Target sequence: MAALLLYLGSACGTPKEGSSEAAAANIVALVDSQTYQFTATQMNPQGGRSRILNTLYFVRVDKDKLSVDLPYVGRAYNASIGTSDSPLRFETNTFEQSVKEAKNGGREITIKPSGQNTDVRELFLTIFSNGAGTLNVTSNNRQSISFSGNVSSLPQKK

Starting nanobody: QVQLVESGGGSVQAGGSLRLSCVASGDISSVYLVGWFRQAPGKEREGVAALVVSPGPPYYADSVKGRFTVSLDNAKNTVYLQMNSLKPEDTALYYCAAFYLTEYYYTTGPTNNYWGQGTQVTVSA

This is the structural model for those sequences.
């Protein structure tokens, strides 16, 4: 069987966890190759209620390109630029990334964007081998915020 | 395109249970996430429960954790919301929603979302 089947593993699967192990190996490979997207499904602000998100929000790593579009709720430390509701949205080709293998076969990823286009200091992404993940966003001028979601391959153009 | 049809709403006394169903039809092969949202009078729509169709655990609003369960029956293309220990605060119009992941110039947009018409849940004291 060709390399194409390595992405998906066996076509046999139910909603039960057993079939997700082949998909989980594919997720780790995507992270290691820096061609992945974290899609946020739940926003977890400090001091506020978590919210299930109703539109597409993401962190996308495509080799040397970082794209971020995330909502924000929280406190700004200096309100002249940081309203509590301004999104965490930017793109850059200048960022540092380090990847650390976690004990359970997942990944811990630290992304530090640079340049003038962002208040974001650090994106810390914990990805489990089953594709689930947690993202913590640390900013210079606003409270940290976290997200729960899932990692996938990069979306395909139509 | 996707059509979503909800059913199972109704009136129930506090402490009771209801099960909502959402039947999906159309081009559903690319649906990434399905979920239940609700809107009470005078309030913004809020997410109640969501399930990633591929890997991952379900997501629940804090106010419903331990009482509501979202599930998917792939054979019937149906998403369920089992609601137990209902409270008057759960009274709302409940919507089923389906979300696609499409990349088009790294933007978000409403074209990623499909919504049903909603089903009313009323919980009396």
């Amino acid at each position: 069987m060709a390399a194409l089947l390595l992405y998906l593993g066996s076509a046999c699967g139910t909603p039960k966890e057993g079939s997700s192990e082949a998909a989980a190996a594919n997720i780790v490979a995507l992270v290691d190759s820096q061609t992945y997207q974290f899609t946020a499904t739940q926003m977890n602000p400090q001091g506020g209620r978590s919210r299930i998100l109703n539109t597409l929000y993401f962190v996308r790593v495509d080799k040397d390109k970082l794209s971020v579009d995330l909502p924000y709720v929280g406190r700004a430390y200096n309100a002249s630029i940081g309203t509590s509701d301004s999104p965490l949205r930017f793109e850059t080709n200048t960022f540092e990334q380090s990847v650390k293998e976690a004990k359970n076969g997942g990944r811990e990823i630290t992304i530090k964007p640079s340049g003038q286009n962002t208040d974001v200091r650090e994106l810390f992404l914990t990805i489990f081998s089953n594709g689930a993940g947690t993202l913590n966003v640390t900013s210079n001028n606003r409270q940290s915020i976290s997200f729960s979601g899932n990692v996938s391959s990069l979306p395909q153009k139509k | 395109q996707v059509q979503l049809v909800e059913s199972g709403g109704g009136s129930v006394q506090a402490g009771g249970s209801l099960r909502l169903s959402c039947v999906a039809s159309g081009d559903i092969s690319s649906v990434y996430l399905v979920g239940w949202f609700r809107q009470a009078p005078g309030k913004e729509r809020e997410g109640v429960a969501a399930l990633v169709v591929s890997p991952g655990p379900p997501y629940y609003a804090d106010s419903v954790k331990g009482r509501f369960t979202v599930s998917l029956d792939n054979a019937k293309n149906t998403v369920y919301l089992q609601m137990n220990s209902l409270k008057p605060e759960d009274t709302a119009l409940y919507y089923c929603a389906a979300f696609y992941l499409t990349e088009y110039y790294y933007t978000t947009g409403p074209t990623n979302n499909y919504w049903g018409q909603g089903t009313q849940v009323t919980v009396s004291a």

The target was a DUF4251 domain-containing protein from Flavihumibacter petaseus. The site combined strand residues, chiefly T39, T41, Q42 and S148 to N150, with loop residues including I52 to L56, N130 and P155 to K158. Both chains are numbered sequentially, not by an antibody scheme. All structures and binding outcomes here were predicted by a model, and none was measured.

In the starting design, binder Y32 and L33 in CDR1 rested on target T39 and T41, while CDR2 gathered around target N150. Binder F99, L101 and E103 in CDR3 met target N54, L56 and P155, respectively, and framework residues added contacts with target I52 and N54.

G109S, in CDR3, was predicted to impair binding relative to the start. The glycine had made no steady contact with the target, and the serine design could not be placed with confidence. The contacts did not explain this, though the loop may need a backbone shape that glycine adopts more easily.

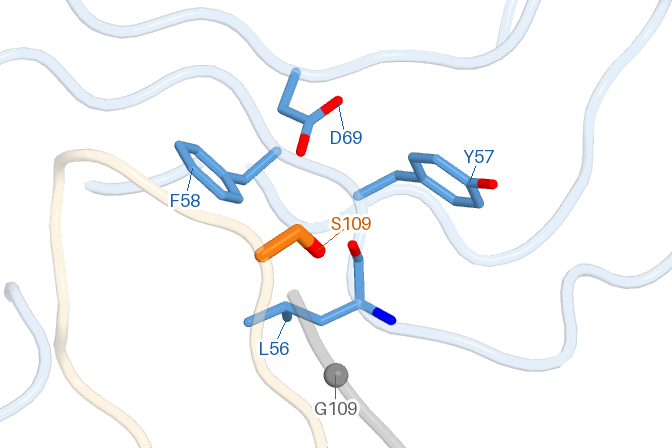
G109S laid onto the earlier pose near target L56, Y57, F58 and D69, with the old side chain gray, the new one orange and target residues blue. These views use one predicted model apiece and draw its polar contacts as dashes; the text goes by what most predictions agree on, which may be fewer bonds.

With Y32F, in CDR1, the modelled interaction got weaker. The tyrosine had leaned on target T39, whereas the phenylalanine design had no reliable pose. Since the replacement removed only a hydroxyl, that group probably mattered, although it had shown no hydrogen bond to the target in the starting design.

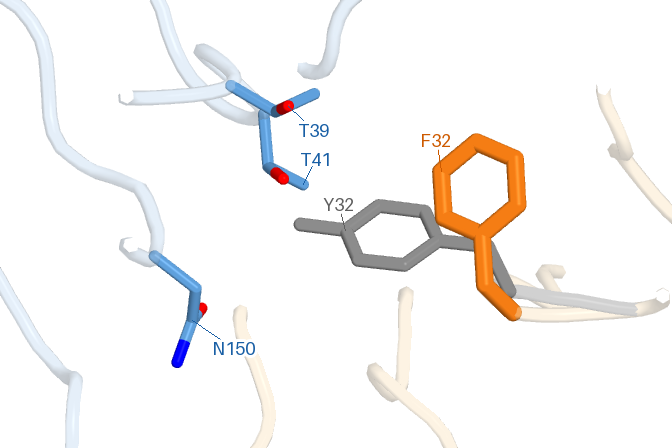
Y32F laid onto the earlier pose, with target T39, T41 and N150.

Y106D, in CDR3, left predicted binding essentially unchanged. Neither residue touched the target consistently, which may be why a switch from an aromatic ring to a negative charge mattered so little. The starting design remained the running best.

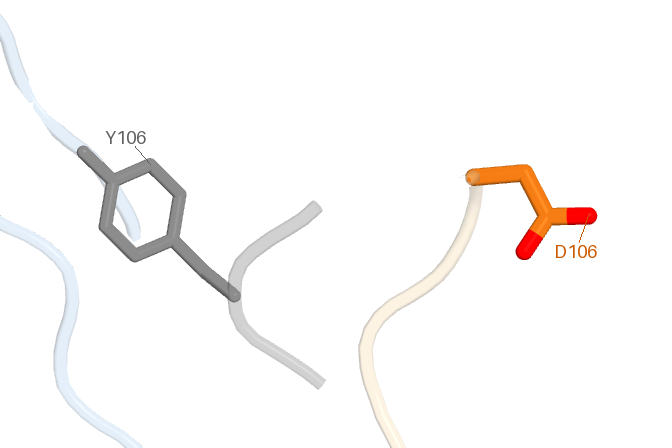
Y106D, with the old binder laid onto the new pose and no target residue close enough to draw.

L33A, in CDR1, was predicted to diminish binding. The leucine had sat against target T41, and with alanine the binder's placement became uncertain. A lone methyl group was presumably too short to cover the threonine.

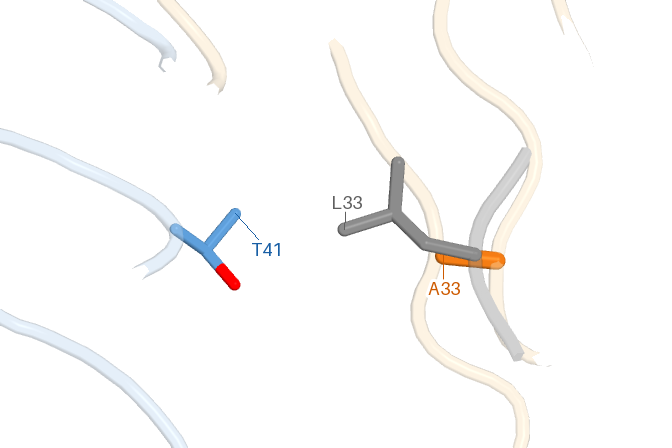
L33A laid onto the earlier pose, with target T41.

V52D, in CDR2, reduced predicted binding. Binder V52 had rested against target N150, and the aspartate design gave no dependable pose. Aspartate can hydrogen-bond to asparagine, but burying its charge here may have cost more than such a bond could return.

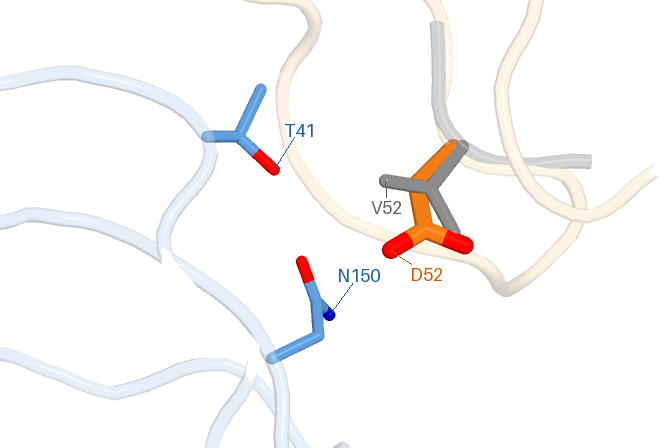
V52D laid onto the earlier pose, with target T41 and N150.

V52H was also predicted to impair binding. Again the valine's contact with target N150 gave way to an uncertain pose. Taken together, the acid and the larger polar ring suggested that this position prefers a compact, nonpolar side chain.

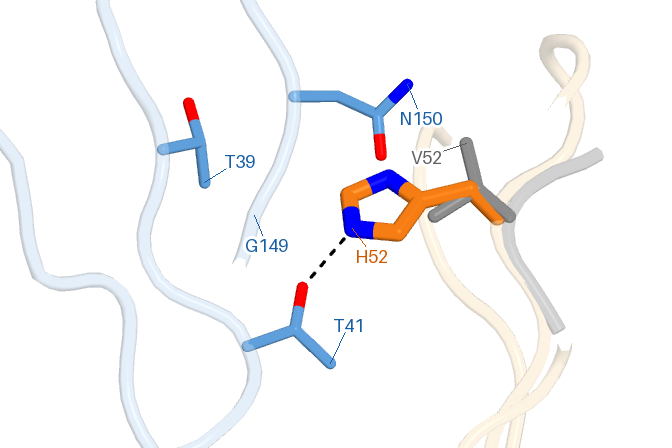
V52H, with target T39, T41, G149 and N150.

F99M, in CDR3, was predicted to boost binding greatly and became the running best. The phenylalanine had contacted target N54, whereas the methionine lay along target T55 and L56. Binder L101 meanwhile moved from target L56 to P155. A flexible, unbranched side chain probably followed this loop better than a rigid ring could.

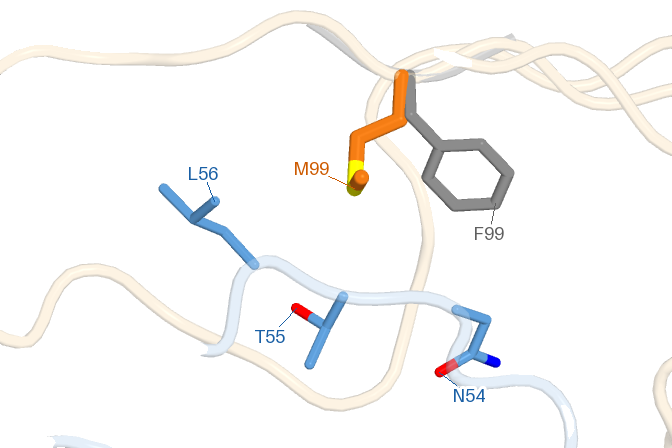
F99M, with target N54, T55 and L56.

P57N, in CDR2, improved predicted binding and was carried forward alongside F99M. The proline had only grazed target A132, but the asparagine hydrogen-bonded to target N150. Two amides pair well because each can both donate and accept hydrogen bonds. The pose also shifted, so the gain may not have come from that bond alone.

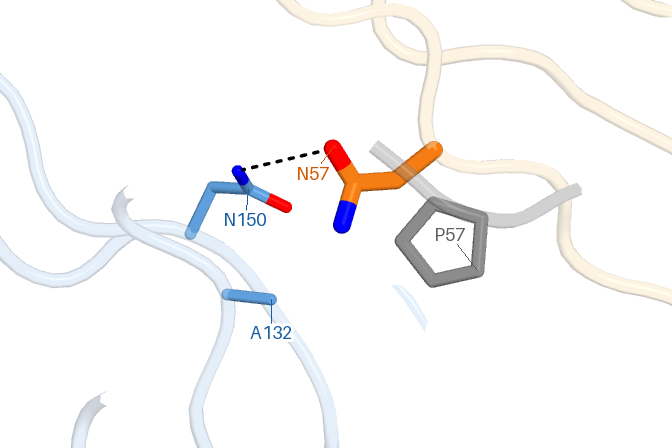
P57N, with target A132 and N150.

With Y104N, in CDR3, predicted binding stayed about the same, and the replacement was not kept. The tyrosine had brushed target K157 and K158, and the asparagine made no lasting contact. Those marginal contacts apparently contributed little.

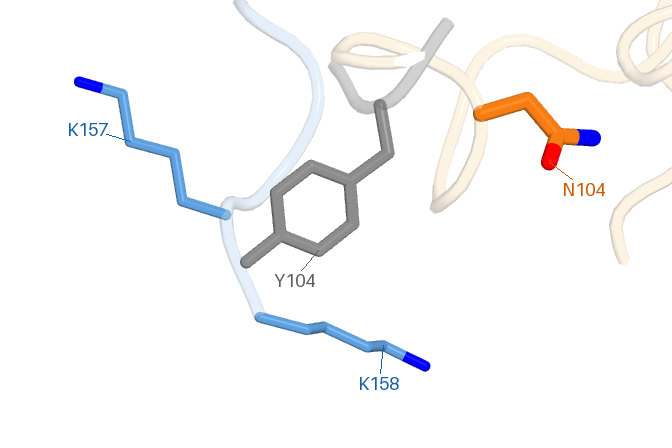
Y104N, with target K157 and K158.

L33A, now made on the F99M/P57N running best, sharply reduced predicted binding. Alanine lost the leucine's contact with target T41, and the pose shifted. Binder Y59 came away from target Q42 and I52, and binder L101 from target T39. New packing of binder N57 on target N150 and binder Y59 on target G149 did not compensate. The leucine seemed to help seat the wider interface, in keeping with the earlier L33A design.

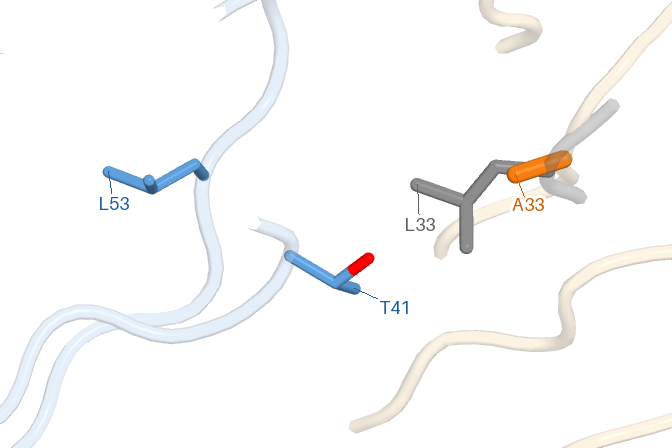
L33A, with target T41 and L53.

Y59K, in CDR2, made the modelled interaction much weaker. The tyrosine had packed against target T41, Q42, I52 and S148 while hydrogen-bonding to target N150 and the backbone of G149. Lysine retained only the contacts with target Q42 and I52. Binder A50 gained a contact with target I52, but the backbone of binder Y60 lost its hydrogen bond to target Q42. A slender, charged chain evidently could not substitute for a broad ring tipped with a hydroxyl.

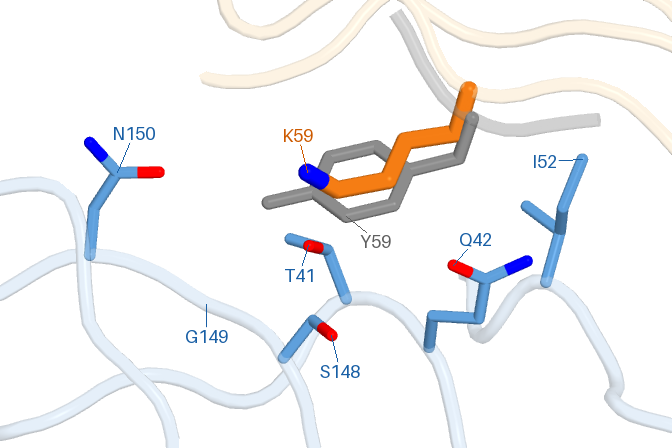
Y59K, with target T41, Q42, I52, S148, G149 and N150.

Y104F had no clear effect on predicted binding and was not retained. Where the tyrosine had been at the fringe of target K157 and K158, the phenylalanine settled against K158, as did binder T102. Along with Y104N, this suggested that packing on these flexible lysines was worth little.

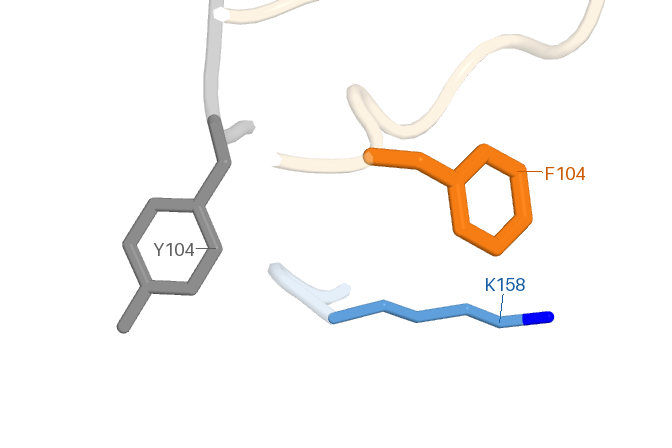
Y104F, with the old binder laid onto the new pose and target K158 drawn.

P55N, in CDR2, was predicted to improve binding and joined F99M/P57N in the running best. By this stage the proline made only glancing contact with target N130 and N150. The asparagine formed hydrogen bonds to both, reaching the backbone of N130. As at binder position 57, a small amide appeared to suit this polar patch better than proline, whose side chain cannot hydrogen-bond.

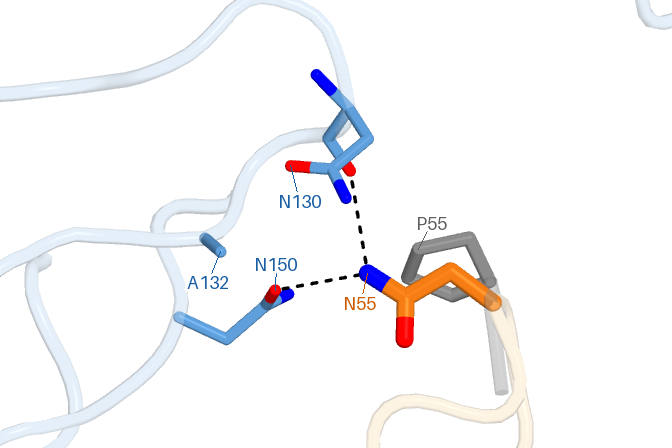
P55N, with target N130, A132 and N150.

A97G, at the base of CDR3, left predicted binding about where it was and was not adopted. The alanine's faint contact with target N54 disappeared, while binder F37 picked up target I52. The methyl group seemed dispensable.

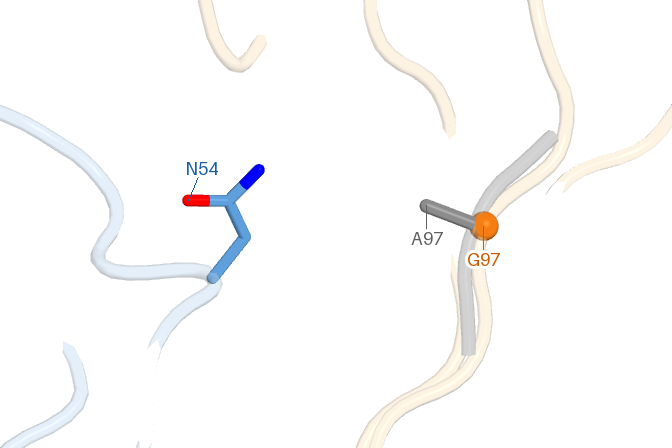
A97G, with target N54.

M99K, in CDR3, was predicted to diminish binding. The methionine, by then spanning target N54, T55 and L56, gave way to a lysine that hydrogen-bonded to the backbone of target T55. Binder E103 gained a backbone hydrogen bond with target Q156, and binder Y105 engaged target R60. However, binder L101 left target T39 and P155, and binder T102 lost its bond to the backbone of target Q156. The new polar contacts apparently did not repay the lost packing. With F99M, this pointed to a need for a side chain both flexible and nonpolar.

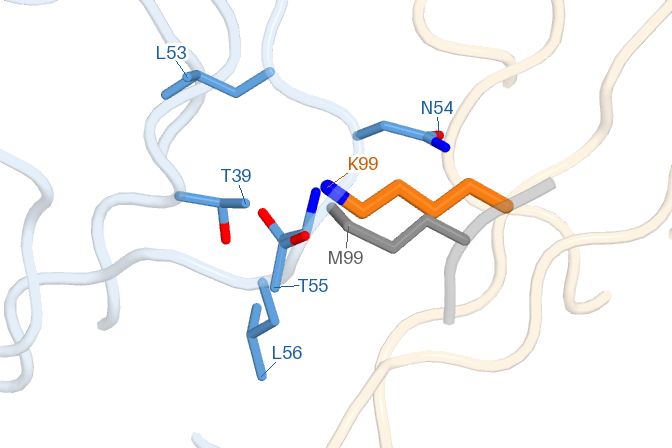
M99K, with target T39, L53, N54, T55 and L56.

With Y32N, in CDR1, predicted binding was greatly reduced. In the running best, the tyrosine packed on target T39 and N150 and hydrogen-bonded to target T41, whereas the asparagine held no stable contact. The pose shifted, binder L101 traded target P155 for L56, and binder T102 let go of target Q156, although binder A50 gained target I52. Read with Y32F, this implied that both the ring's reach and its hydroxyl were needed.

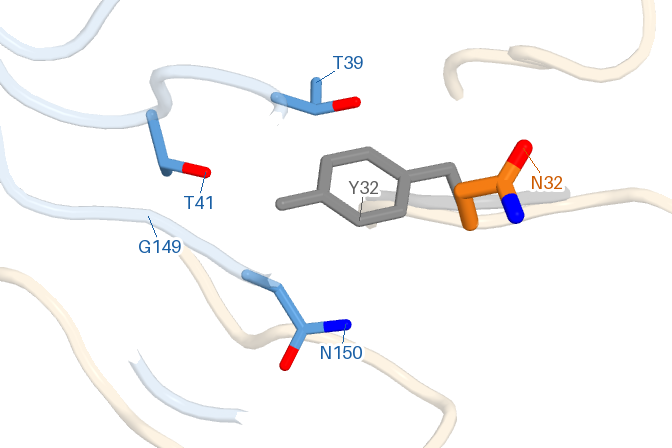
Y32N, with target T39, T41, G149 and N150.

The best design overall was P55N/P57N/F99M, with a confidently modelled interface and predicted binding far better than at the start.

Final sequence: QVQLVESGGGSVQAGGSLRLSCVASGDISSVYLVGWFRQAPGKEREGVAALVVSNGNPYYADSVKGRFTVSLDNAKNTVYLQMNSLKPEDTALYYCAAMYLTEYYYTTGPTNNYWGQGTQVTVSA

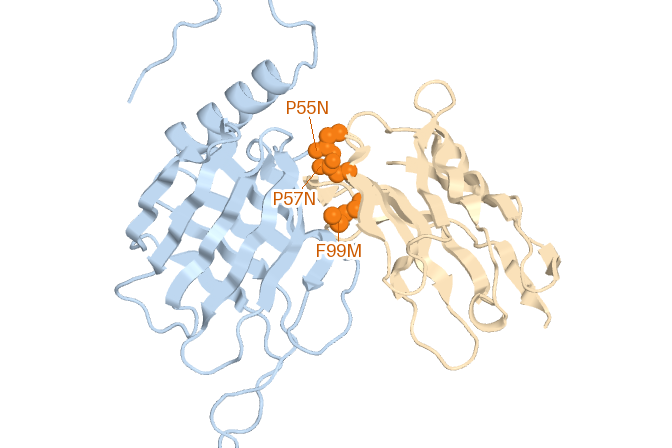
The whole final complex, with the target pale blue, the binder pale orange and the side chains that differ from the start as orange spheres.

The predictions favored a binder that covered the target's strands with large, uncharged side chains. Tyrosine at binder position 32 spanned target T39, T41 and N150, leucine at 33 covered target T41, and tyrosine at 59 bridged target T41, Q42, I52, S148 and G149. Around target N150, they favored compact valine at binder position 52 and asparagines at 55 and 57, although only binder N55 kept clear hydrogen bonds in the final model. The target's N54 to L56 loop was best matched by methionine at binder position 99, with binder L101 reaching target T39 and P155.

The changes to avoid, by these predictions, were shrinking binder L33, replacing either of binder Y32 and Y59, putting a charge or a polar ring at binder position 52, placing lysine at 99, and giving up the glycine at 109. Binder positions 97, 104 and 106 tolerated the replacements tried but offered no predicted gain.